# Reshaping a minibinder for a bacterial helix-turn-helix regulator

The target was a bacterial helix-turn-helix transcriptional regulator, or possibly one domain of it: MKKEILIKFGNRMRKERIRLRLSQEKLATRAGVHRTYIGMIERAEKNITLENIQKICRALNLKIGDFFVDF

The starting binder had 90 residues: EEDEDEVNEVIIKILALLAGAYAKAKDDPEEAERLFDKMYKALKDKKIRPIFAMAFKTFLKDQDLEKKSKSVSADDPEELYDFIKKIFLQ

The predicted pose of the binder on its target:
């Protein structure tokens, strides 16, 4: 069963990725993570670590504060 | 295992709480105070408090506020709470 907070995270990541016109593969490359990891996070199928939150936000050109502000 | 997954979910919730309170501290003080009350309740939980301290430290670094950072005890919820409010309301 998927947790609501993971769904929110995945949806926001997808929204910001699309805004930057990045494929999941391109985002994964910029963040230094596997492509399948990005897909799983967007579908709320995998939890995300604090380290990877930092990497993803940096890859999206967002501060953590900006990523999470309306959660 | 599942304990790691629970910690990561809590971290996401804490970062959301920190981000919301920080953004609203000056522009919506009533909503900011409501969010600070939620932080205080979370900090009273001995299991959450050290996780909260870790997430807060990361948040400060992300916001370029780490010059104001101190070593903060995870053992004292009042001290940690007061420090967070001090930083956010400056």
């Amino acid at each position: 069963m998927k947790k609501e907070i993971l769904i929110k995270f995945g949806n926001r990541m997808r929204k910001e990725r699309i805004r930057l016109r990045l494929s999941q593969e391109k985002l994964a490359t910029r963040a230094g993570v596997h492509r399948t990891y990005i897909g799983m996070i967007e579908r709320a199928e995998k939890n995300i670590t604090l380290e990877n939150i930092q990497k993803i936000c940096r890859a999206l050109n967002l501060k953590i504060g900006d990523f999470f502000v309306d959660f | 295992e599942e304990d790691e997954d629970e910690v990561n979910e809590v971290i996401i919730k804490i970062l959301a709480l920190l981000a919301g309170a920080y953004a609203k501290a000056k522009d919506d003080p009533e909503e900011a105070e409501r969010l600070f009350d939620k932080m205080y309740k979370a900090l009273k939980d001995k299991k959450i408090r050290p996780i909260f301290a870790m997430a807060f430290k990361t948040f400060l670094k992300d916001q370029d506020l780490e010059k104001k950072s101190k070593s903060v005890s995870a053992d004292d919820p009042e001290e940690l709470y007061d420090f967070i409010k001090k930083i956010f309301l400056q």

The site was a hydrophobic patch that included the target's Ile5, Ile48, Leu50, Ile53, Ile64, Phe68 and Phe71, with Lys3, Asn47, Gln54 and Lys63 as polar neighbours. The binder's first helix laid Ile11, Ile12, Leu15, Ala16 and Ala19 across it. Its third helix added Met54, Thr58, Phe59 and Asp62.

All structures and binding outcomes here were computed predictions, with no affinity measurements behind them. Each variant was built from the running best and compared with it, beginning with the starting design.

## Asn8 to His and Ile12 to His

Swapping both Asn8 and Ile12 to His in the binder's first helix made the modelled interaction weaker. His8 stayed against the target's Asn47 but traded Ile48 for Thr49. His12 kept the isoleucine's partners and also reached the target's Leu6, Phe9 and Ile53. Burying a polar ring among these greasy side chains may have cost more than the extra contact returned.

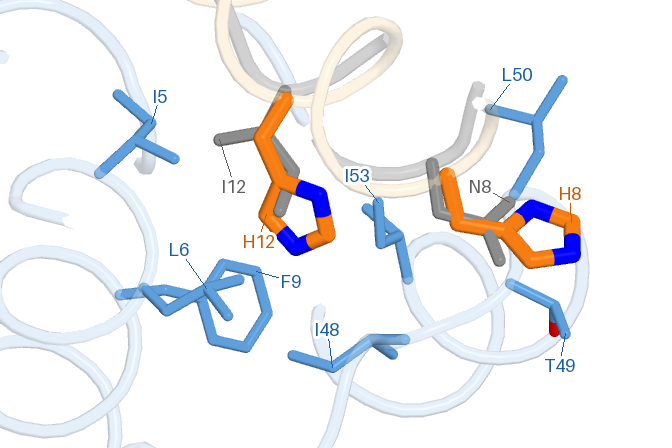
Ile12 to His and Asn8 to His, with old side chains gray, new ones orange, and target residues including Ile5, Phe9, Ile48 and Thr49 blue. Only one of the repeated predictions is pictured each time, with dashes for its possible hydrogen bonds; the description keeps to bonds found in a majority of the models.

## Asp5 to Asn, Asp62 to Arg and Asp64 to Glu

Asp5 to Asn, Asp62 to Arg and Asp64 to Glu were together predicted to be harmless, but were not kept. The binder's Asp62 had hydrogen-bonded to the backbone of target Ile64 and Gly65. Arg62 bonded to Ile64 through its own backbone and lay against target Gln54 and Arg58, perhaps compensating. Asn5 still bonded to target Asn47, while Glu64 touched target Lys63 without the former salt bridge.

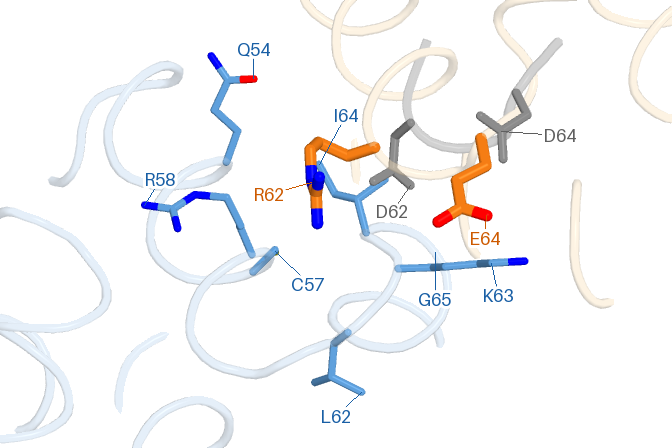
Asp62 to Arg and Asp64 to Glu beside the target's Gln54, Arg58, Lys63 and Ile64.

## Glu9 to Thr, Leu15 to Trp and Asp64 to Glu

The calculation disfavored the combination of Glu9 to Thr, Leu15 to Trp and Asp64 to Glu. The salt bridges to target Lys3 and Lys63 disappeared, although Thr9 bonded to target Asn47. In the first helix, Trp15 extended to target Leu50, while the binder's Thr58 lost hold of Leu50 and Gln54. The bulky ring may have crowded the third helix away.

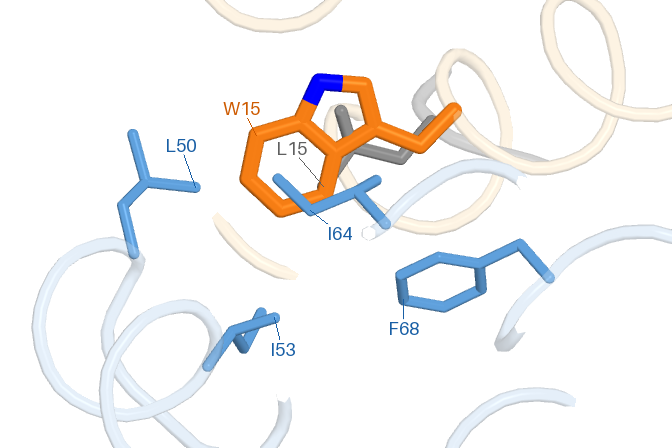
Leu15 to Trp among the target's Leu50, Ile53, Ile64 and Phe68.

## Glu9 to Asp, Thr58 to Asp and Gln63 to Phe

Glu9 to Asp, Thr58 to Asp and Gln63 to Phe brought a large predicted loss. This variant could not be placed reliably, leaving only the old contacts to reason from. Thr58 had rested on target Leu50 and Gln54, where a charge might be costly to bury, and shortening Glu9 might have broken its salt bridge to target Lys3. The binder's Gln63 had only grazed the surface.

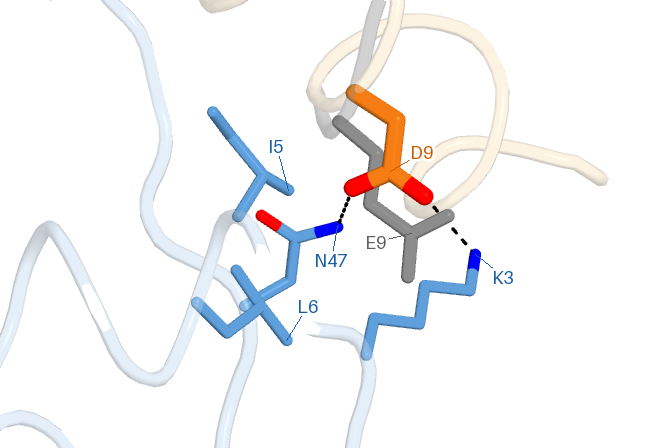
Glu9 to Asp with the target's Lys3, Ile5, Leu6 and Asn47.

## Asp5 to Ser and Phe59 to Leu

Pairing Asp5 to Ser with Phe59 to Leu was expected to hurt. Ser5 kept the backbone hydrogen bond to target Asn47 and engaged that residue more fully. In the third helix, Leu59 leaned on target Ile64, whereas the phenylalanine had covered Gly65. These contacts did not explain the loss.

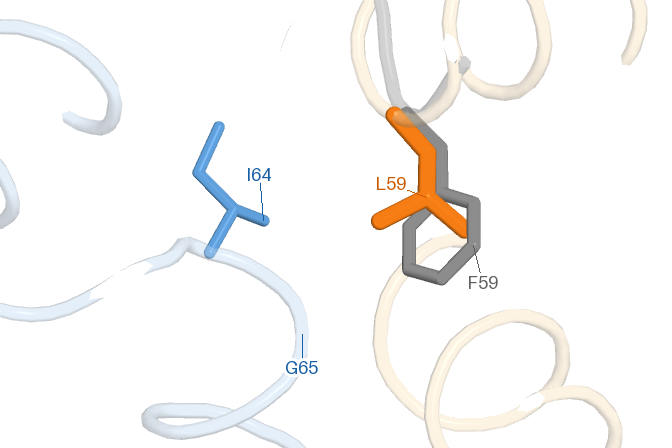
Phe59 to Leu next to the target's Ile64 and Gly65.

## Lys13 to Ile and Ala23 to Arg

With Lys13 to Ile and Ala23 to Arg, both in the first helix, predicted binding stayed about the same. Ile13 touched target Ile5 as the lysine had, and Arg23 rested on target Val69, which alanine had scarcely reached. That extra contact apparently counted for little, and the starting design remained the running best.

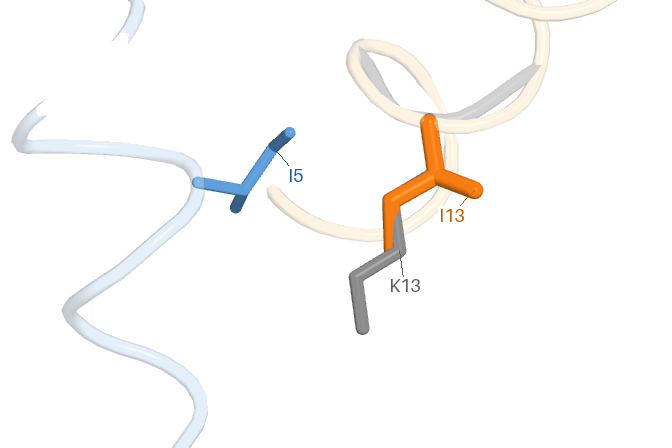
Lys13 to Ile beside the target's Ile5.

## Ile12 to Met and Lys86 to Arg

Ile12 to Met and Lys86 to Arg made the modelled interaction stronger, and this variant became the running best. Met12 retained the target's Ile5, Ile48 and Phe68 and added Leu6, Phe9 and Ile53. Histidine had reached the same residues, but a flexible, nonpolar chain probably suited them better. The binder's Glu9 also gained a hydrogen bond to target Asn47, while its Phe59 left target Gly65. Arg86, in the fourth helix, made no lasting contact, though its contribution was not isolated.

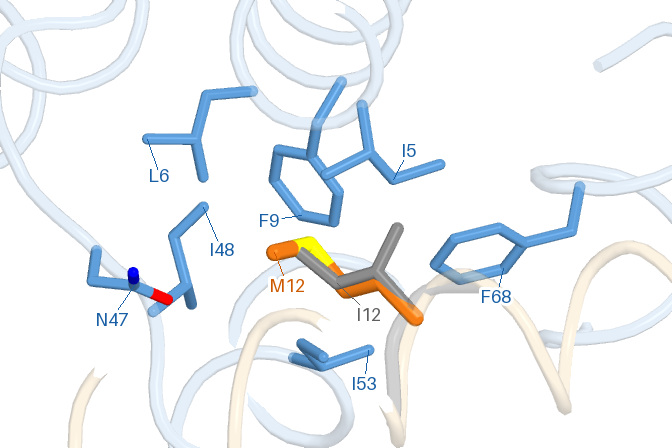
Ile12 to Met among the target's Ile5, Leu6, Phe9, Ile48, Ile53 and Phe68.

## Asp62 to Ser and Phe83 to Leu

Asp62 to Ser with Phe83 to Leu gave a predicted gain, and both swaps were carried forward. Ser62 kept the hydrogen bond to the backbone of target Ile64, while the binder's Gln63 took over the bond to Gly65 and the contact with Lys63. The binder's Phe59 also returned to Gly65. A smaller residue may have let its neighbours settle in, although Leu83, off the interface, could have acted indirectly.

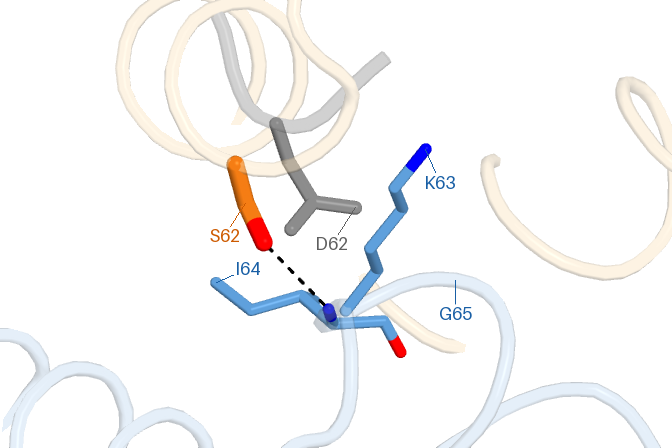
Asp62 to Ser at the target's Lys63, Ile64 and Gly65.

## Glu1 to Ser, Glu2 to Ser and Thr58 to Val

Glu1 to Ser, Glu2 to Ser and Thr58 to Val were favored by the calculation and joined the running best. Val58 touched target Leu50 and Gln54 just as threonine had. The swap replaced a hydroxyl with a methyl, plausibly a better neighbour for leucine. The binder's first two positions had no stable target contact before or after, but removing their negative charges could also have mattered.

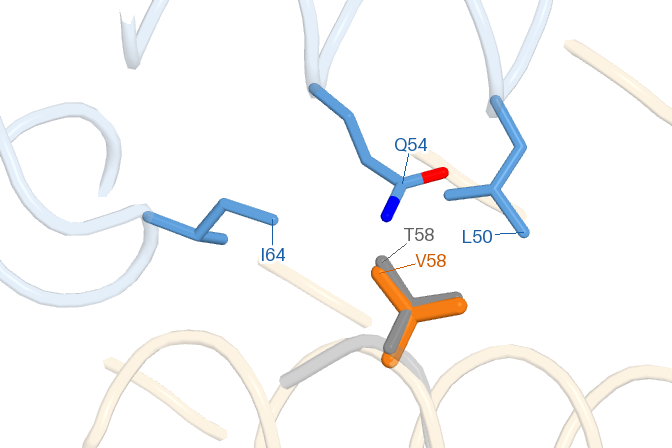
Thr58 to Val with the target's Leu50, Gln54 and Ile64.

## Ala16 to Trp and Met54 to Leu

Ala16 to Trp and Met54 to Leu left the modelled interaction essentially unchanged and were set aside. Alanine had touched only target Phe71, whereas Trp16 also spread over Ile5, Lys8 and Phe68. The binder's Leu54 preserved the contact with target Leu50. There seemed to be room for a large ring, but no evident reward for it.

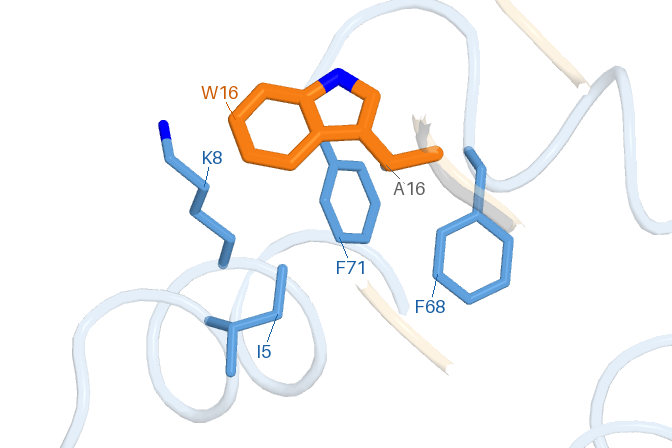
Ala16 to Trp beside the target's Ile5, Lys8, Phe68 and Phe71.

## Glu9 to Asp and Leu15 to Pro

Glu9 to Asp with Leu15 to Pro was predicted to be very harmful, and no dependable binding arrangement emerged. Leu15 had sat against target Ile53, Ile64 and Phe68. Proline, lacking the backbone hydrogen that a helix needs, probably disturbed both the first helix and that packing. However, Asp9 had appeared in an earlier large loss and could have shared the blame.

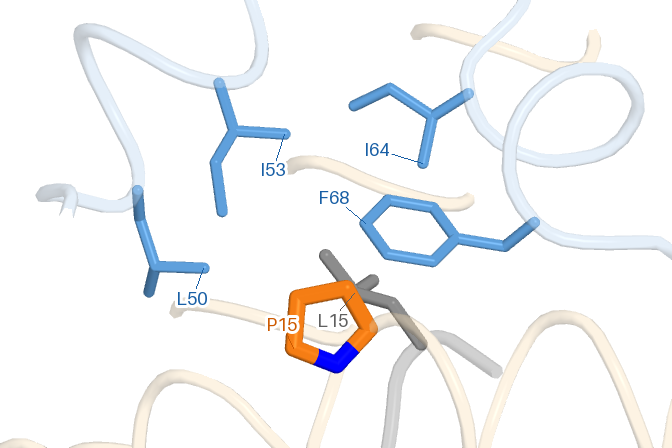
Leu15 to Pro with the target's Leu50, Ile53, Ile64 and Phe68.

## Met12 to Ile and Ser62 to Trp

After Met12 to Ile and Ser62 to Trp, the modelled interaction got much weaker. Ile12 fell short of target Phe9, and the binder's Glu9 lost its bond to Asn47. Trp62 lay against target Gln54 and Ile64 without serine's hydrogen bond to the backbone. Shallower packing and the loss of that polar anchor may both have contributed.

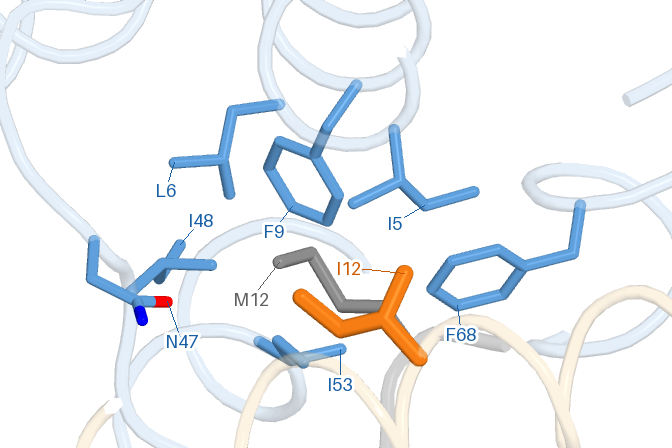
Met12 to Ile among the target's Ile5, Phe9, Ile48, Ile53 and Phe68.

## Val58 to Ala and Phe59 to Arg

The third-helix swaps Val58 to Ala and Phe59 to Arg were expected to hurt badly. Ala58 no longer held target Leu50 or Gln54, and Arg59 met Gln54 and Ile64 instead of Gly65. Elsewhere, Leu15 lost target Ile53, Met54 lost target Leu50, and Ser62 lost its hydrogen bond. Such scattered losses suggested that the whole binder had shifted.

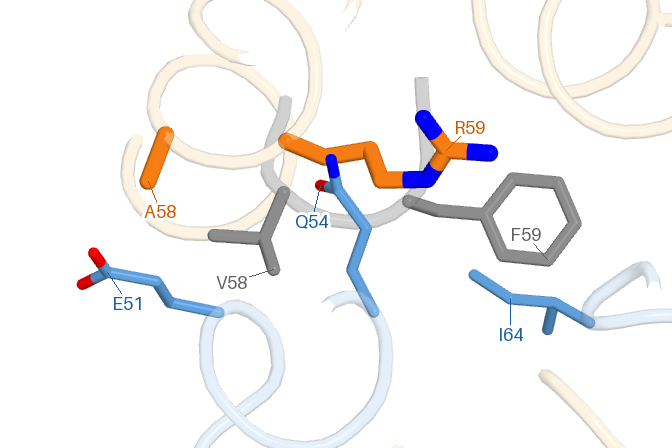
Phe59 to Arg and Val58 to Ala near the target's Glu51, Gln54 and Ile64, with the old binder laid onto the new pose.

## Ala16 to Tyr and Ser62 to Ile

The calculation strongly disfavored Ala16 to Tyr with Ser62 to Ile, and gave no trustworthy complex. Isoleucine's side chain could not have replaced serine's hydrogen bond to the backbone of target Ile64. Since binder position 16, beside target Phe71, had accepted tryptophan, Ile62 was the likelier cause, though this remained an inference.

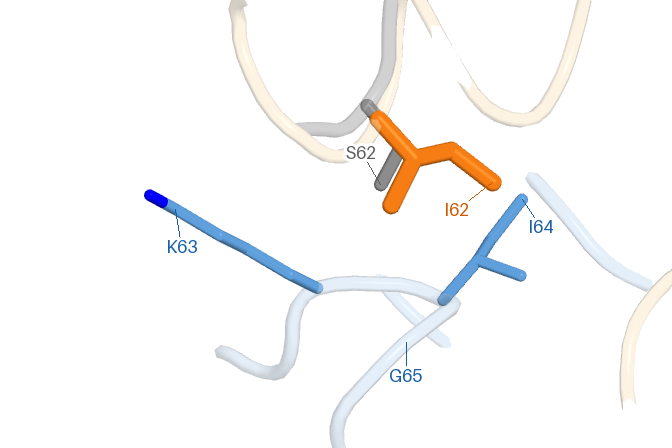
Ser62 to Ile at the target's Lys63, Ile64 and Gly65, with the variant laid onto the earlier design's pose.

## Met12 to Leu and Gln63 to Glu

Met12 to Leu and Gln63 to Glu produced neither a clear predicted gain nor a loss, so the running best stood. Leu12 gave up target Ile48 but still reached Phe9, and Glu63 kept the bond to the backbone of target Gly65. The hydrogen bond from the binder's Glu9 to target Asn47 vanished, suggesting that it was dispensable.

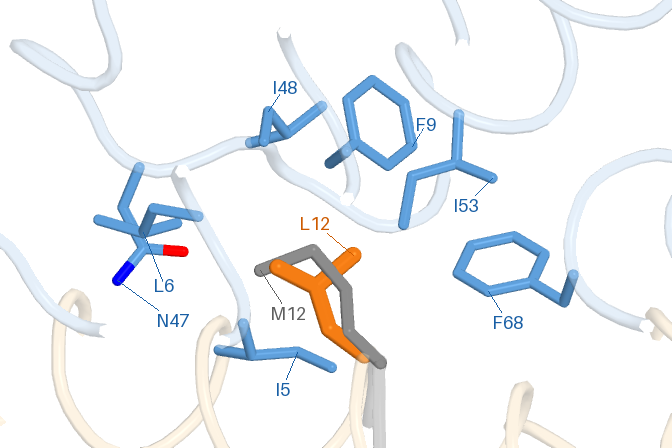
Met12 to Leu among the target's Ile5, Phe9, Ile48, Ile53 and Phe68.

## Ile11 to Val, Lys13 to Arg and Ser62 to Asn

A variant with Ile11 to Val, Lys13 to Arg and Ser62 to Asn was predicted to bind about as well as the running best and did not replace it. Val11 and Arg13 kept their respective target partners, Leu50 and Ile5. Asn62 preserved the bond to the backbone of target Ile64 and also engaged Lys63, so another compact polar residue appeared able to do serine's job.

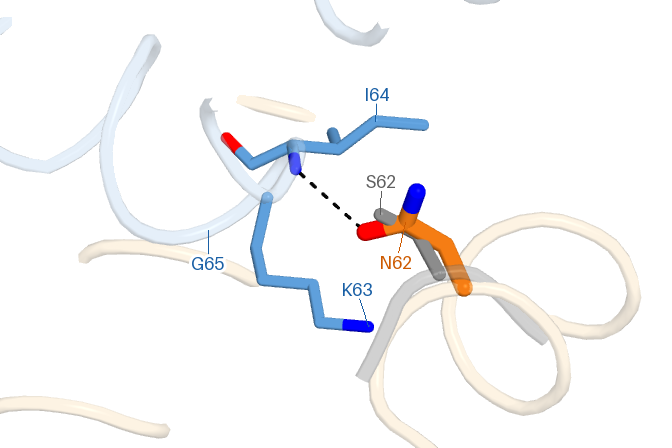
Ser62 to Asn beside the target's Lys63, Ile64 and Gly65.

## Asp5 to Leu and Gln63 to Leu

A predicted loss followed Asp5 to Leu and Gln63 to Leu. Leu5 kept aspartate's contacts with target Asn47, although the binder's Glu9 lost its bond there. Leu63 only brushed target Lys63 and could not hydrogen-bond to the Gly65 backbone as glutamine and glutamate had. Leaving that backbone without its partner was one plausible cost.

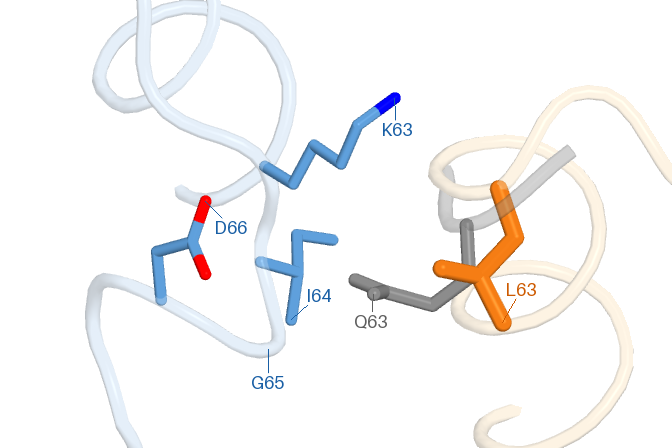
Gln63 to Leu near the target's Lys63, Ile64, Gly65 and Asp66.

## Phe59 to Tyr and Asp64 to Gly

Phe59 to Tyr and Asp64 to Gly made little difference to predicted binding and were not adopted. Tyr59 merely skimmed target Ile64 and Gly65, and the binder's Gly64, in a loop, gave up the salt bridge to target Lys63. That bridge was perhaps worth little, or was offset by a new contact between the binder's Ala19 and target Val69.

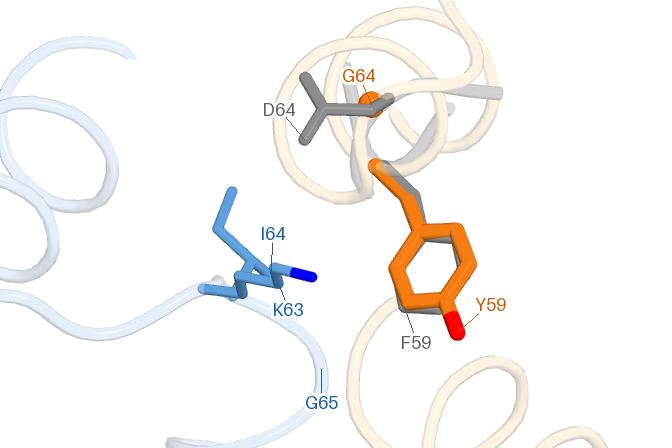
Phe59 to Tyr and Asp64 to Gly with the target's Lys63, Ile64 and Gly65.

## Asp5 to Gly and Ala19 to Arg

Asp5 to Gly and Ala19 to Arg led to a large predicted loss, with the binder's placement left uncertain. Ala19 had fitted against target Gly65 and Phe68, probably leaving little room for a long, charged chain. Glycine could also have loosened the first helix where Asp5 had met target Asn47.

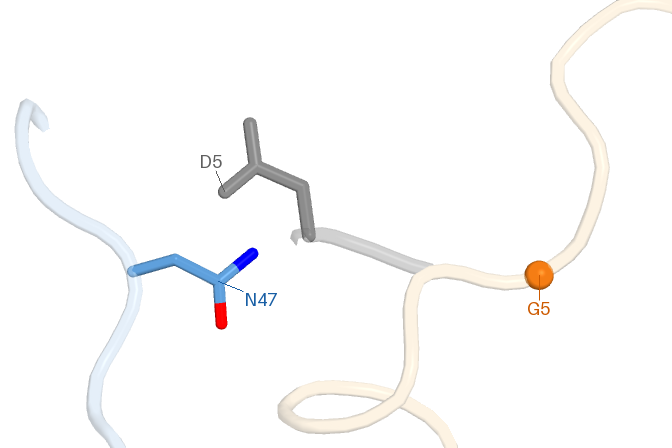
Asp5 to Gly beside the target's Asn47, with the variant laid onto the earlier design's pose.

## The overall best and what the target wanted

The overall best carried Glu1 to Ser, Glu2 to Ser, Ile12 to Met, Thr58 to Val, Asp62 to Ser, Phe83 to Leu and Lys86 to Arg: SSDEDEVNEVIMKILALLAGAYAKAKDDPEEAERLFDKMYKALKDKKIRPIFAMAFKVFLKSQDLEKKSKSVSADDPEELYDLIKRIFLQ

Its interface was predicted with confidence, and its modelled interaction was much stronger than that of the starting design.

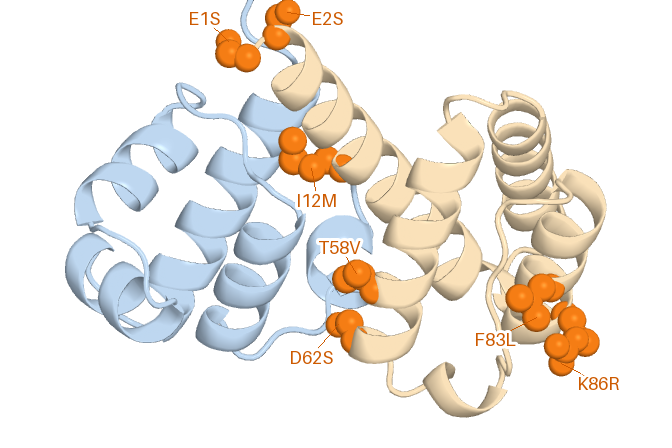
The whole final complex, with the target pale blue, the binder pale orange, and side chains that differ from the start as orange spheres.

Because swaps always came in groups, the preferences of single positions were inferred. On the binder's first helix, the predictions favored nonpolar side chains over the hydrophobic patch. These included methionine or leucine at position 12, reaching target Phe9, and leucine at 15, against target Ile53, Ile64 and Phe68. Binder position 19 appeared best left small and position 9 as glutamate, while 11, 13 and 16 tolerated the alternatives valine, isoleucine or arginine, and tryptophan, respectively.

On the third helix, they favored valine at 58 against target Leu50 and an aromatic ring at 59. The target's backbone at Ile64 and Gly65 was best served by a compact polar residue such as serine or asparagine at binder position 62, with glutamine or glutamate at 63.

The predictions disfavored variants with histidine at binder position 12, proline or tryptophan at 15, arginine at 19, aspartate or alanine at 58, or hydrophobic side chains at 62 and 63. Overall, they favored matching the chemistry of each part of the site over simply touching more of it.